# Mutating a nanobody against a *Streptomyces* peptidase

The target is a peptidase from an unclassified *Streptomyces*; the chain used here may be only one domain of it. The binder is a nanobody, a single antibody domain that reaches its target mainly through three loops, CDR1, CDR2 and CDR3.

Target sequence: MTVKRYPVAPGVRLNVRSGPGTRYGIVKVLPEGVSVPVNCQTPGTWVTGTYGTTNIWDNIGNGEYVSDAYVKTGSDGYVTVRCA

Starting nanobody sequence: EVQLVESGGGLVQPGGSLRLSCAASGRTGNILAMAWFRQAPGQEREFVAGIILIIDTLLYADSVRGRFTNSRDNSKNTLYLQMNSLRAEDTAVYYCAAALPRERLRPYYPSEYDYWGQGTLVTVSS

Folding the sequences together gives this model.
Amino acid sequence: MTVKRYPVAPGVRLNVRSGPGTRYGIVKVLPEGVSVPVNCQTPGTWVTGTYGTTNIWDNIGNGEYVSDAYVKTGSDGYVTVRCA
Amino acid sequence: EVQLVESGGGLVQPGGSLRLSCAASGRTGNILAMAWFRQAPGQEREFVAGIILIIDTLLYADSVRGRFTNSRDNSKNTLYLQMNSLRAEDTAVYYCAAALPRERLRPYYPSEYDYWGQGTLVTVSS
């Protein structure tokens, strides 16, 4: 499986959460200027960020989720498979 | 479908206050966001303040932050804009707008909104 990587919004230190929502605990914080692998995407809580307001969340690792509102995928919608 | 009716505009001196109302009717249970935009003569509509309804997130343009406050009356489907410390540059027609659900909303852009009110004129005269 080829996993595409996408840049995080400029100037943003992005919270990585244990699930697809702002009520899930923060497991780490990404430094500015990184790109993330987007393994799958799933709806979660709504977030207003750099790239608009969306409920799309990106799985970037085992138990690691970020809001798509801060990830420059080039699309308003889903760019890969839904998470199980 | 949604109907939006603004009220509360008028003439006010600099430093004064006004409260705008936006009454929503129709199929309002499905609205993702509501916002206030304003348009001065010769200018394009600009975002003033908004709310993402499902998460109660309030958004403000930098030019009004600290002076304007959005609030809601849930029992009446009404969005309010309290405008304090008004300045001459706040003079404009103020519009209420509503956006239907979608995968991504860019709340600061007028083209993102599906329903619009007729507008209410605010004049700040010095």

Both chains are numbered sequentially from their first residue. Nothing here was measured in a laboratory: the structures are predicted, and each effect was called from how a structure prediction model scored the interface.

## The site

The target surface is mostly loops. It offers an exposed aromatic residue, Trp46; a polar stretch around Tyr51, Gly52, Thr53 and Thr54; and acidic residues, Asp68 and Asp76.

In the starting model, the nanobody's Leu32 (CDR1), Ile54 and Ile55 (both CDR2) pack against target Trp46, while Ile52 (CDR2) sits on target Thr53. CDR3 supplies most of the polar contacts. The backbone of Glu103 hydrogen-bonds to Thr54, and its residue also packs on Gly77 and Tyr78. Arg104 forms a salt bridge with Asp68 and uses its side chain to hydrogen-bond to the backbone of Tyr51 and Asp76. Leu105 pairs backbone to backbone with Thr53, and Arg106 forms a salt bridge with Asp76.

Each design below mutates the reference, meaning the best design so far. A design predicted to be better becomes the new reference; otherwise the reference stays.

## R102I

This design replaces Arg102, in CDR3, with isoleucine. It is predicted to impair binding severely, so the starting nanobody remains the reference. Arg102 makes only marginal contact with target Trp46, and with Ile102 the model can no longer place the nanobody with confidence. So small a contact does not explain so large a loss, and the cause stays open.

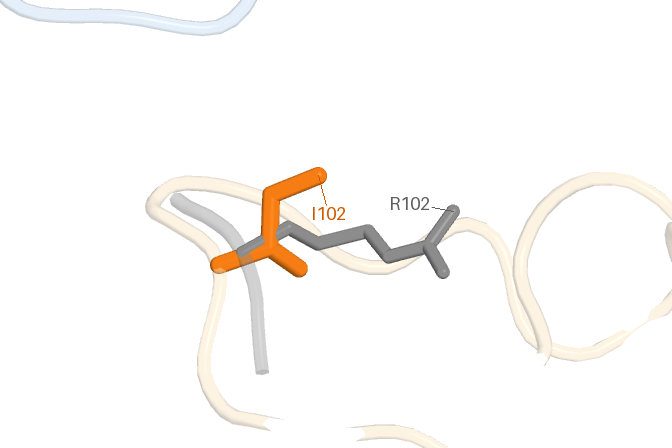
Close-up of R102I, with the old side chain in gray and the new one in orange; no target residue, which would be blue, is close enough to be drawn. Only one of the repeated predictions is pictured each time, with dashes for its possible hydrogen bonds; the text goes by what most predictions agree on, which may be fewer bonds.

## R104K with L105F

Two neighboring CDR3 residues change together: Arg104 becomes lysine and Leu105 becomes phenylalanine. The pair is expected to be a far weaker binder, and the reference is kept. Before the change, Arg104 holds Asp68 by a salt bridge and the backbone of Tyr51 and Asp76 by hydrogen bonds, while Leu105 pairs with Thr53 through its backbone. Afterward no reliable placement remains from which to read contacts. Either mutation, or both, could be responsible.

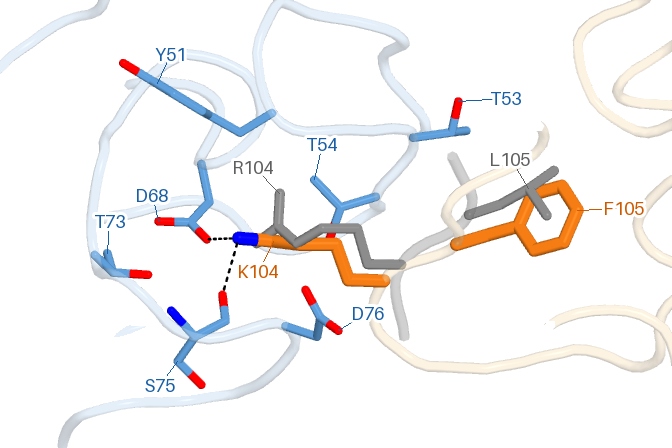
Close-up of R104K and L105F near target residues Tyr51, Thr53, Thr54, Asp68, Thr73, Ser75 and Asp76.

## P101I

Here Pro101, near the start of CDR3, becomes isoleucine. The design is predicted to improve binding, and it becomes the new reference. Pro101 has no steady contact with the target, whereas Ile101 packs against Trp46, joining Leu32, Ile54 and Ile55 there. A likely reason is that a greasy side chain suits an exposed aromatic ring.

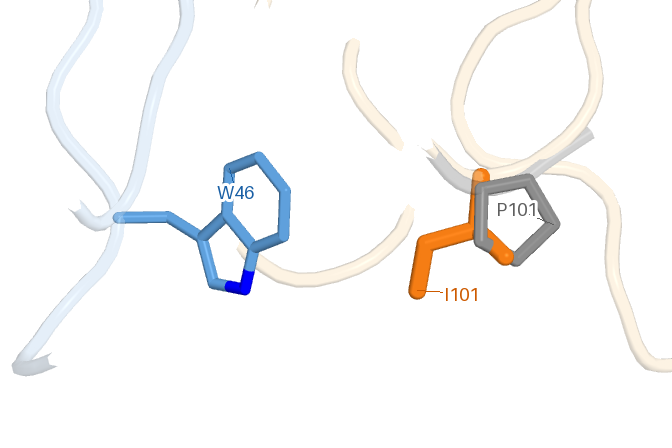
Close-up of P101I beside target residue Trp46.

## T57E

Thr57, in CDR2, is replaced by glutamate in the nanobody that now carries Ile101. By the model, this design is much less likely to bind, and the reference does not change. Thr57 only grazes target Thr48, and the variant has no dependable pose to show what Glu57 does instead. The contacts therefore give no clear reason for the drop.

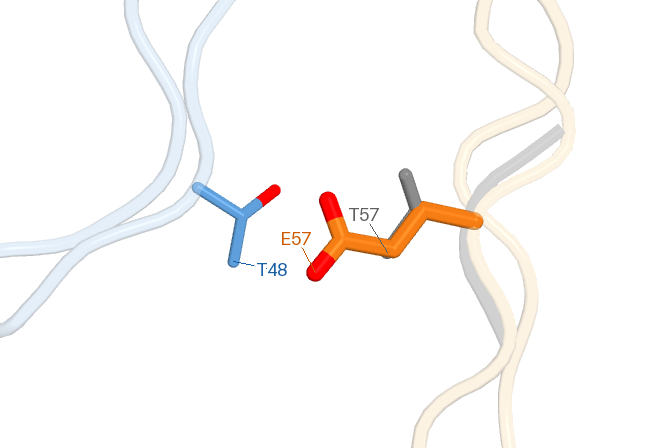
Close-up of T57E near target residue Thr48, with the variant laid onto the reference pose.

## T57E with Y109V

The same CDR2 mutation returns, now joined by Tyr109 to valine in CDR3. Predicted affinity is much lower than the reference's, and the pair is dropped. Tyr109 has no steady contact with the target, and the position of the mutated nanobody is again uncertain. Since T57E alone already brings a large predicted loss, this design says little about Y109V.

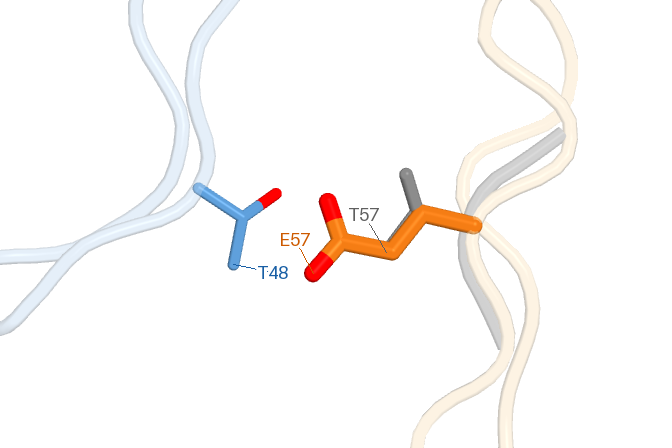
Close-up of T57E, from the design that also carries Y109V, near target residue Thr48 and laid onto the reference pose.

## E103P

This design changes Glu103, in CDR3, to proline. It is computed to be unfavorable, by a plain margin, and is not carried forward. Glu103 packs on target Gly77 and Tyr78, and its backbone hydrogen-bonds to Thr54. Pro103 keeps the backbone bond but loses the packing. The smaller side chain probably leaves that part of the target less well covered.

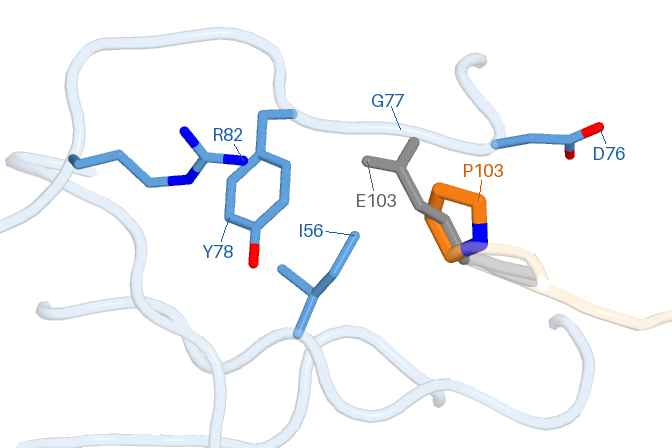
Close-up of E103P near target residues Ile56, Asp76, Gly77, Tyr78 and Arg82.

## R104K

Arg104 to lysine is now tested on its own. The design is expected to be a weaker binder, though it does not collapse as the earlier pair with L105F does; the reference stands. Lys104 keeps the salt bridge with Asp68 and the packing on Thr54 and Asp76. What it loses are the side-chain hydrogen bonds to the backbone of Tyr51 and Asp76, gaining one to the backbone of Ser75 instead. Both residues are positively charged, so charge alone seems not to be enough: arginine's larger head group can form more hydrogen bonds at once.

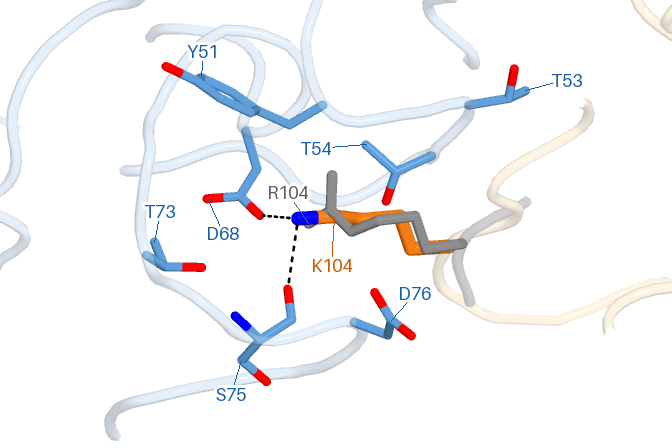
Close-up of R104K near target residues Tyr51, Thr53, Thr54, Asp68, Thr73, Ser75 and Asp76.

## L32A with R104K

Leu32, in CDR1, becomes alanine while Arg104 again becomes lysine. Together they are predicted to impair binding badly, and the reference is retained. Leu32 packs on target Trp46, and alanine has much less surface to offer there. The loss is larger than for R104K alone, which suggests that trimming Leu32 adds harm, but L32A is not tested by itself and the new contacts cannot be read with confidence.

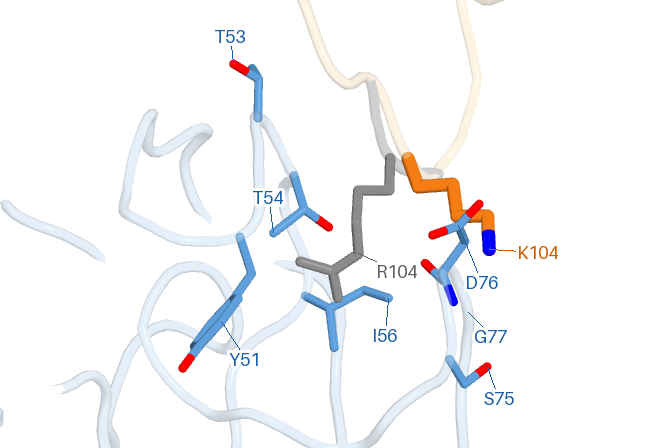
Close-up of R104K, from the design that also carries L32A, near target residues Tyr51, Thr53, Thr54, Ile56, Ser75, Asp76 and Gly77, laid onto the reference pose.

## R104H

The same CDR3 arginine is now replaced by histidine. The model rates this design far less likely to bind, and the reference is unchanged. Arg104's salt bridge with Asp68 and its hydrogen bonds to the backbone of Tyr51 and Asp76 give way to an interface the model cannot settle. Histidine is shorter and mostly uncharged at neutral pH, so it is probably a poor partner for the acidic Asp68. Lysine, which keeps the charge, costs less.

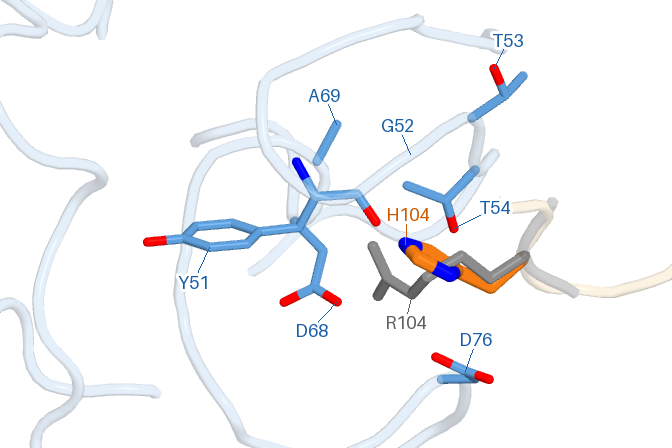
Close-up of R104H near target residues Tyr51, Gly52, Thr53, Thr54, Asp68, Ala69 and Asp76.

## I52Y

Ile52, in CDR2, becomes tyrosine. Predicted affinity falls steeply, and the mutation is not kept. Ile52 packs on target Thr53; with Tyr52 the model loses its confident placement. The bulkier aromatic side chain may simply not fit where isoleucine does.

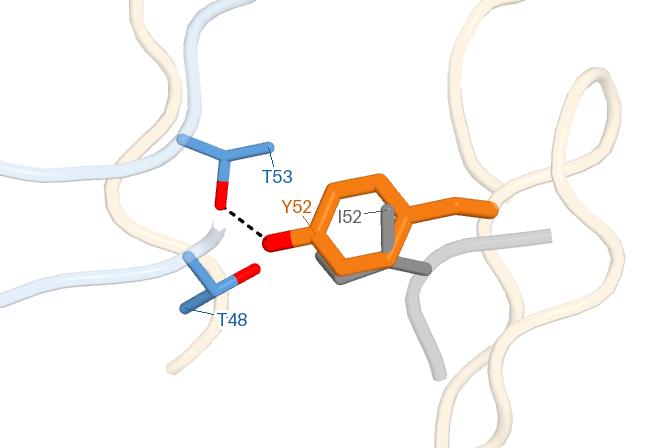
Close-up of I52Y near target residues Thr48 and Thr53.

## L59D

Leu59, toward the end of CDR2, is changed to aspartate. This is computed to be unfavorable, clearly but not drastically, and the reference holds. Leu59 has only a slight contact with target Thr48, and Asp59 has no steady contact at all. Swapping a greasy side chain for a charged one seems to give up that small contact with nothing in return.

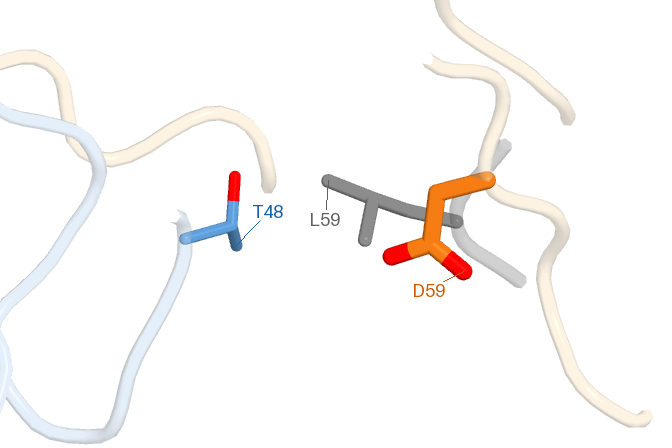
Close-up of L59D near target residue Thr48.

## T57E with E103P

Two mutations already seen singly are combined: Thr57 to glutamate in CDR2 and Glu103 to proline in CDR3. The combination is predicted to improve binding, and it becomes the new reference, with Ile101 still in place. Glu57 now hydrogen-bonds to target Thr48, which Thr57 merely grazed. Pro103 keeps its backbone hydrogen bond to Thr54 but, as before, gives up the packing on Gly77 and Tyr78.

Each mutation alone is predicted to hurt, so the gain belongs to the pair. The new hydrogen bond may contribute, but the contacts do not show why the two depend on each other.

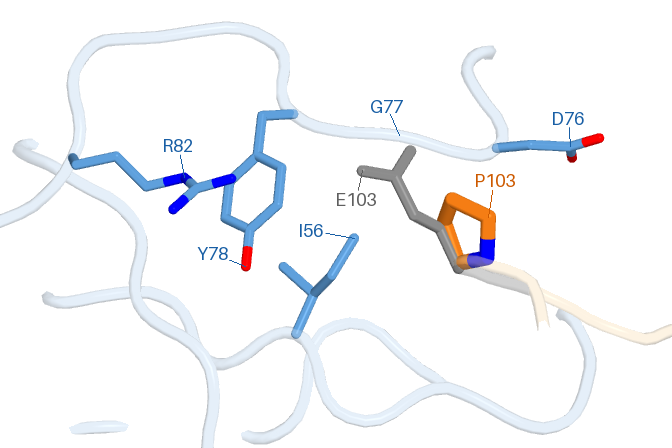
Close-up of E103P, from the design that also carries T57E, near target residues Ile56, Asp76, Gly77, Tyr78 and Arg82.

## P107E

Pro107, in CDR3, becomes glutamate. The design is expected to bind far more weakly than the reference, which stays. Pro107 only brushes target Thr53, and the variant yields no trustworthy pose. Losing so light a contact cannot account for the size of the effect.

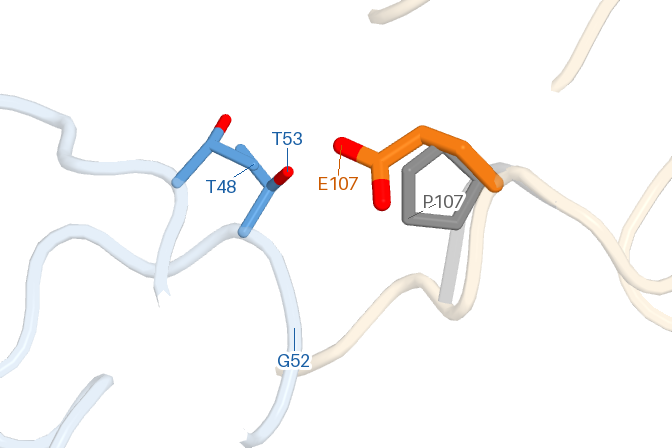
Close-up of P107E near target residues Thr48, Gly52 and Thr53, laid onto the reference pose.

## P103E with R104K

Pro103 reverts to glutamate, and Arg104 becomes lysine. Binding is predicted to suffer greatly, and neither mutation is carried forward. In the reference, Pro103 hydrogen-bonds to Thr54 through its backbone, and Arg104 forms salt bridges with both Asp68 and Asp76; none of this can be read reliably in the variant. The reversion alone would recreate Glu57 beside Glu103, the arrangement that fared so poorly as T57E. Lysine was also unfavorable earlier, so both changes plausibly contribute.

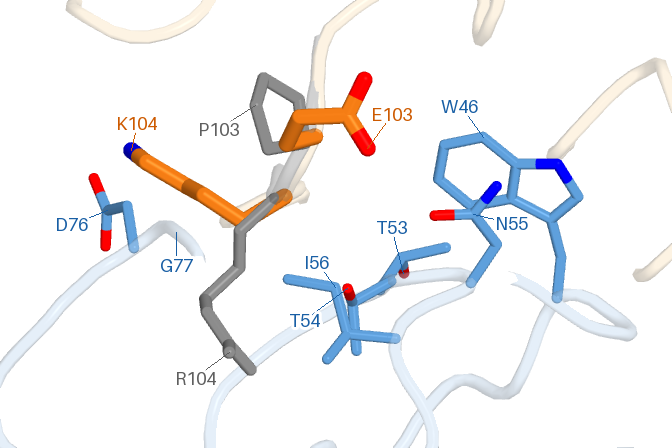
Close-up of P103E and R104K near target residues Trp46, Thr53, Thr54, Asn55, Ile56, Asp76 and Gly77, laid onto the reference pose.

## I101M with L105S

Ile101 becomes methionine and Leu105 becomes serine, both in CDR3. By the model, this pair is a much weaker binder, so the reference is untouched. Ile101 packs on target Trp46, and Leu105 pairs with Thr53 backbone to backbone. The variant's pose is too uncertain to show which contact fails. Methionine is also greasy, so its part in the loss is hard to judge, and neither mutation is tested alone.

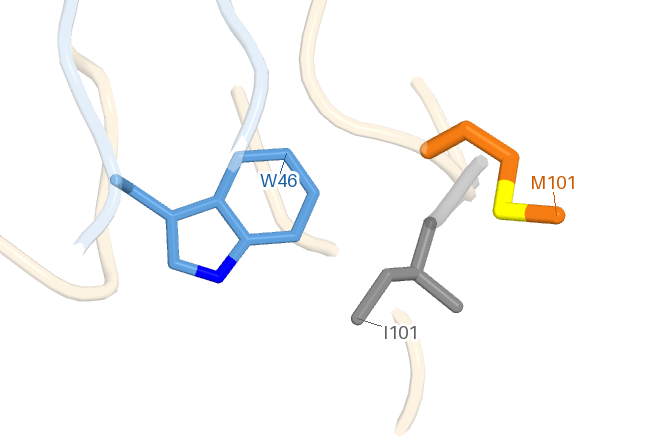
Close-up of I101M, from the design that also carries L105S, near target residue Trp46, laid onto the reference pose.

## L105F with R106Q

Leu105 becomes phenylalanine and its neighbor Arg106 becomes glutamine. The result is predicted to be far worse for binding, and the reference remains. Arg106 forms a salt bridge with target Asp76, which neutral glutamine cannot do. That is a plausible part of the loss, but L105F changes at the same time and the model offers no confident pose to separate them.

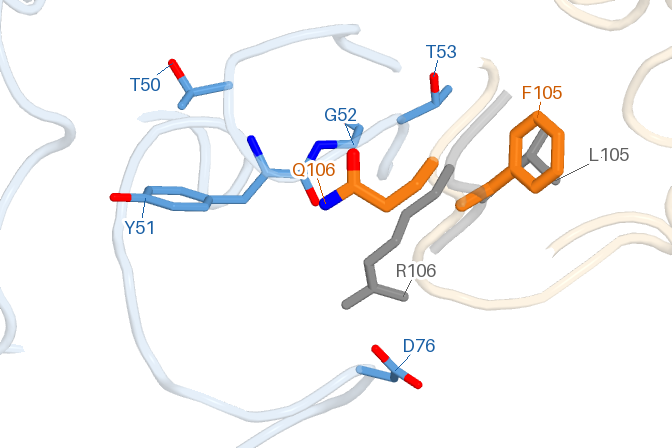
Close-up of L105F and R106Q near target residues Thr50, Tyr51, Gly52, Thr53 and Asp76.

## The best design

The best design carries P101I, T57E and E103P. It is predicted to bind far better than the starting nanobody, although the model is only moderately confident in its interface.

Final nanobody sequence: EVQLVESGGGLVQPGGSLRLSCAASGRTGNILAMAWFRQAPGQEREFVAGIILIIDELLYADSVRGRFTNSRDNSKNTLYLQMNSLRAEDTAVYYCAAALIRPRLRPYYPSEYDYWGQGTLVTVSS

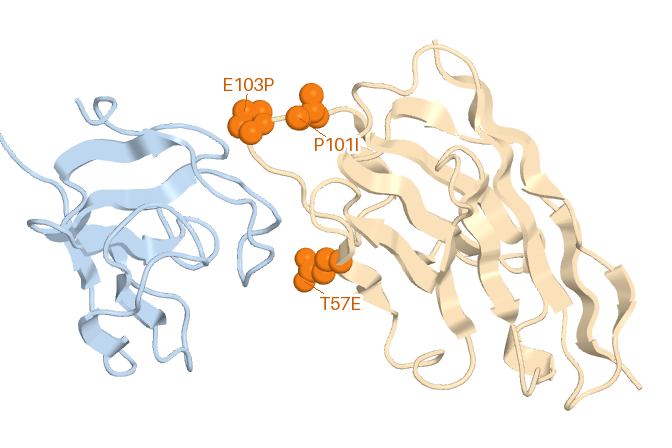
The whole final complex, with the target in pale blue, the nanobody in pale orange, and the side chains that differ from the start as orange spheres.

## What this target wants from a binder

The predictions favor a greasy cluster over target Trp46. Leu32, Ile54, Ile55 and Ile101 provide it, and P101I is the clearest evidence, being a single mutation that helps. Ile52 on Thr53 is best left as it is, since tyrosine there is predicted to be very costly.

Beside the cluster, the acidic patch calls for positive charge. Position 104 favors arginine: lysine alone is predicted to be weaker and histidine much weaker. Arg106 probably matters for its salt bridge with Asp76, though its only test came with a second mutation. Leu105 also seems worth keeping, but it was never changed alone.

Positions 57 and 103 should be chosen together. Glutamate at 57 is favored with proline at 103, while either change alone is predicted to hurt.

Finally, the predictions advise against R102I, L59D and P107E, even though the original residues barely meet the target. A small contact does not mean a position is free to change.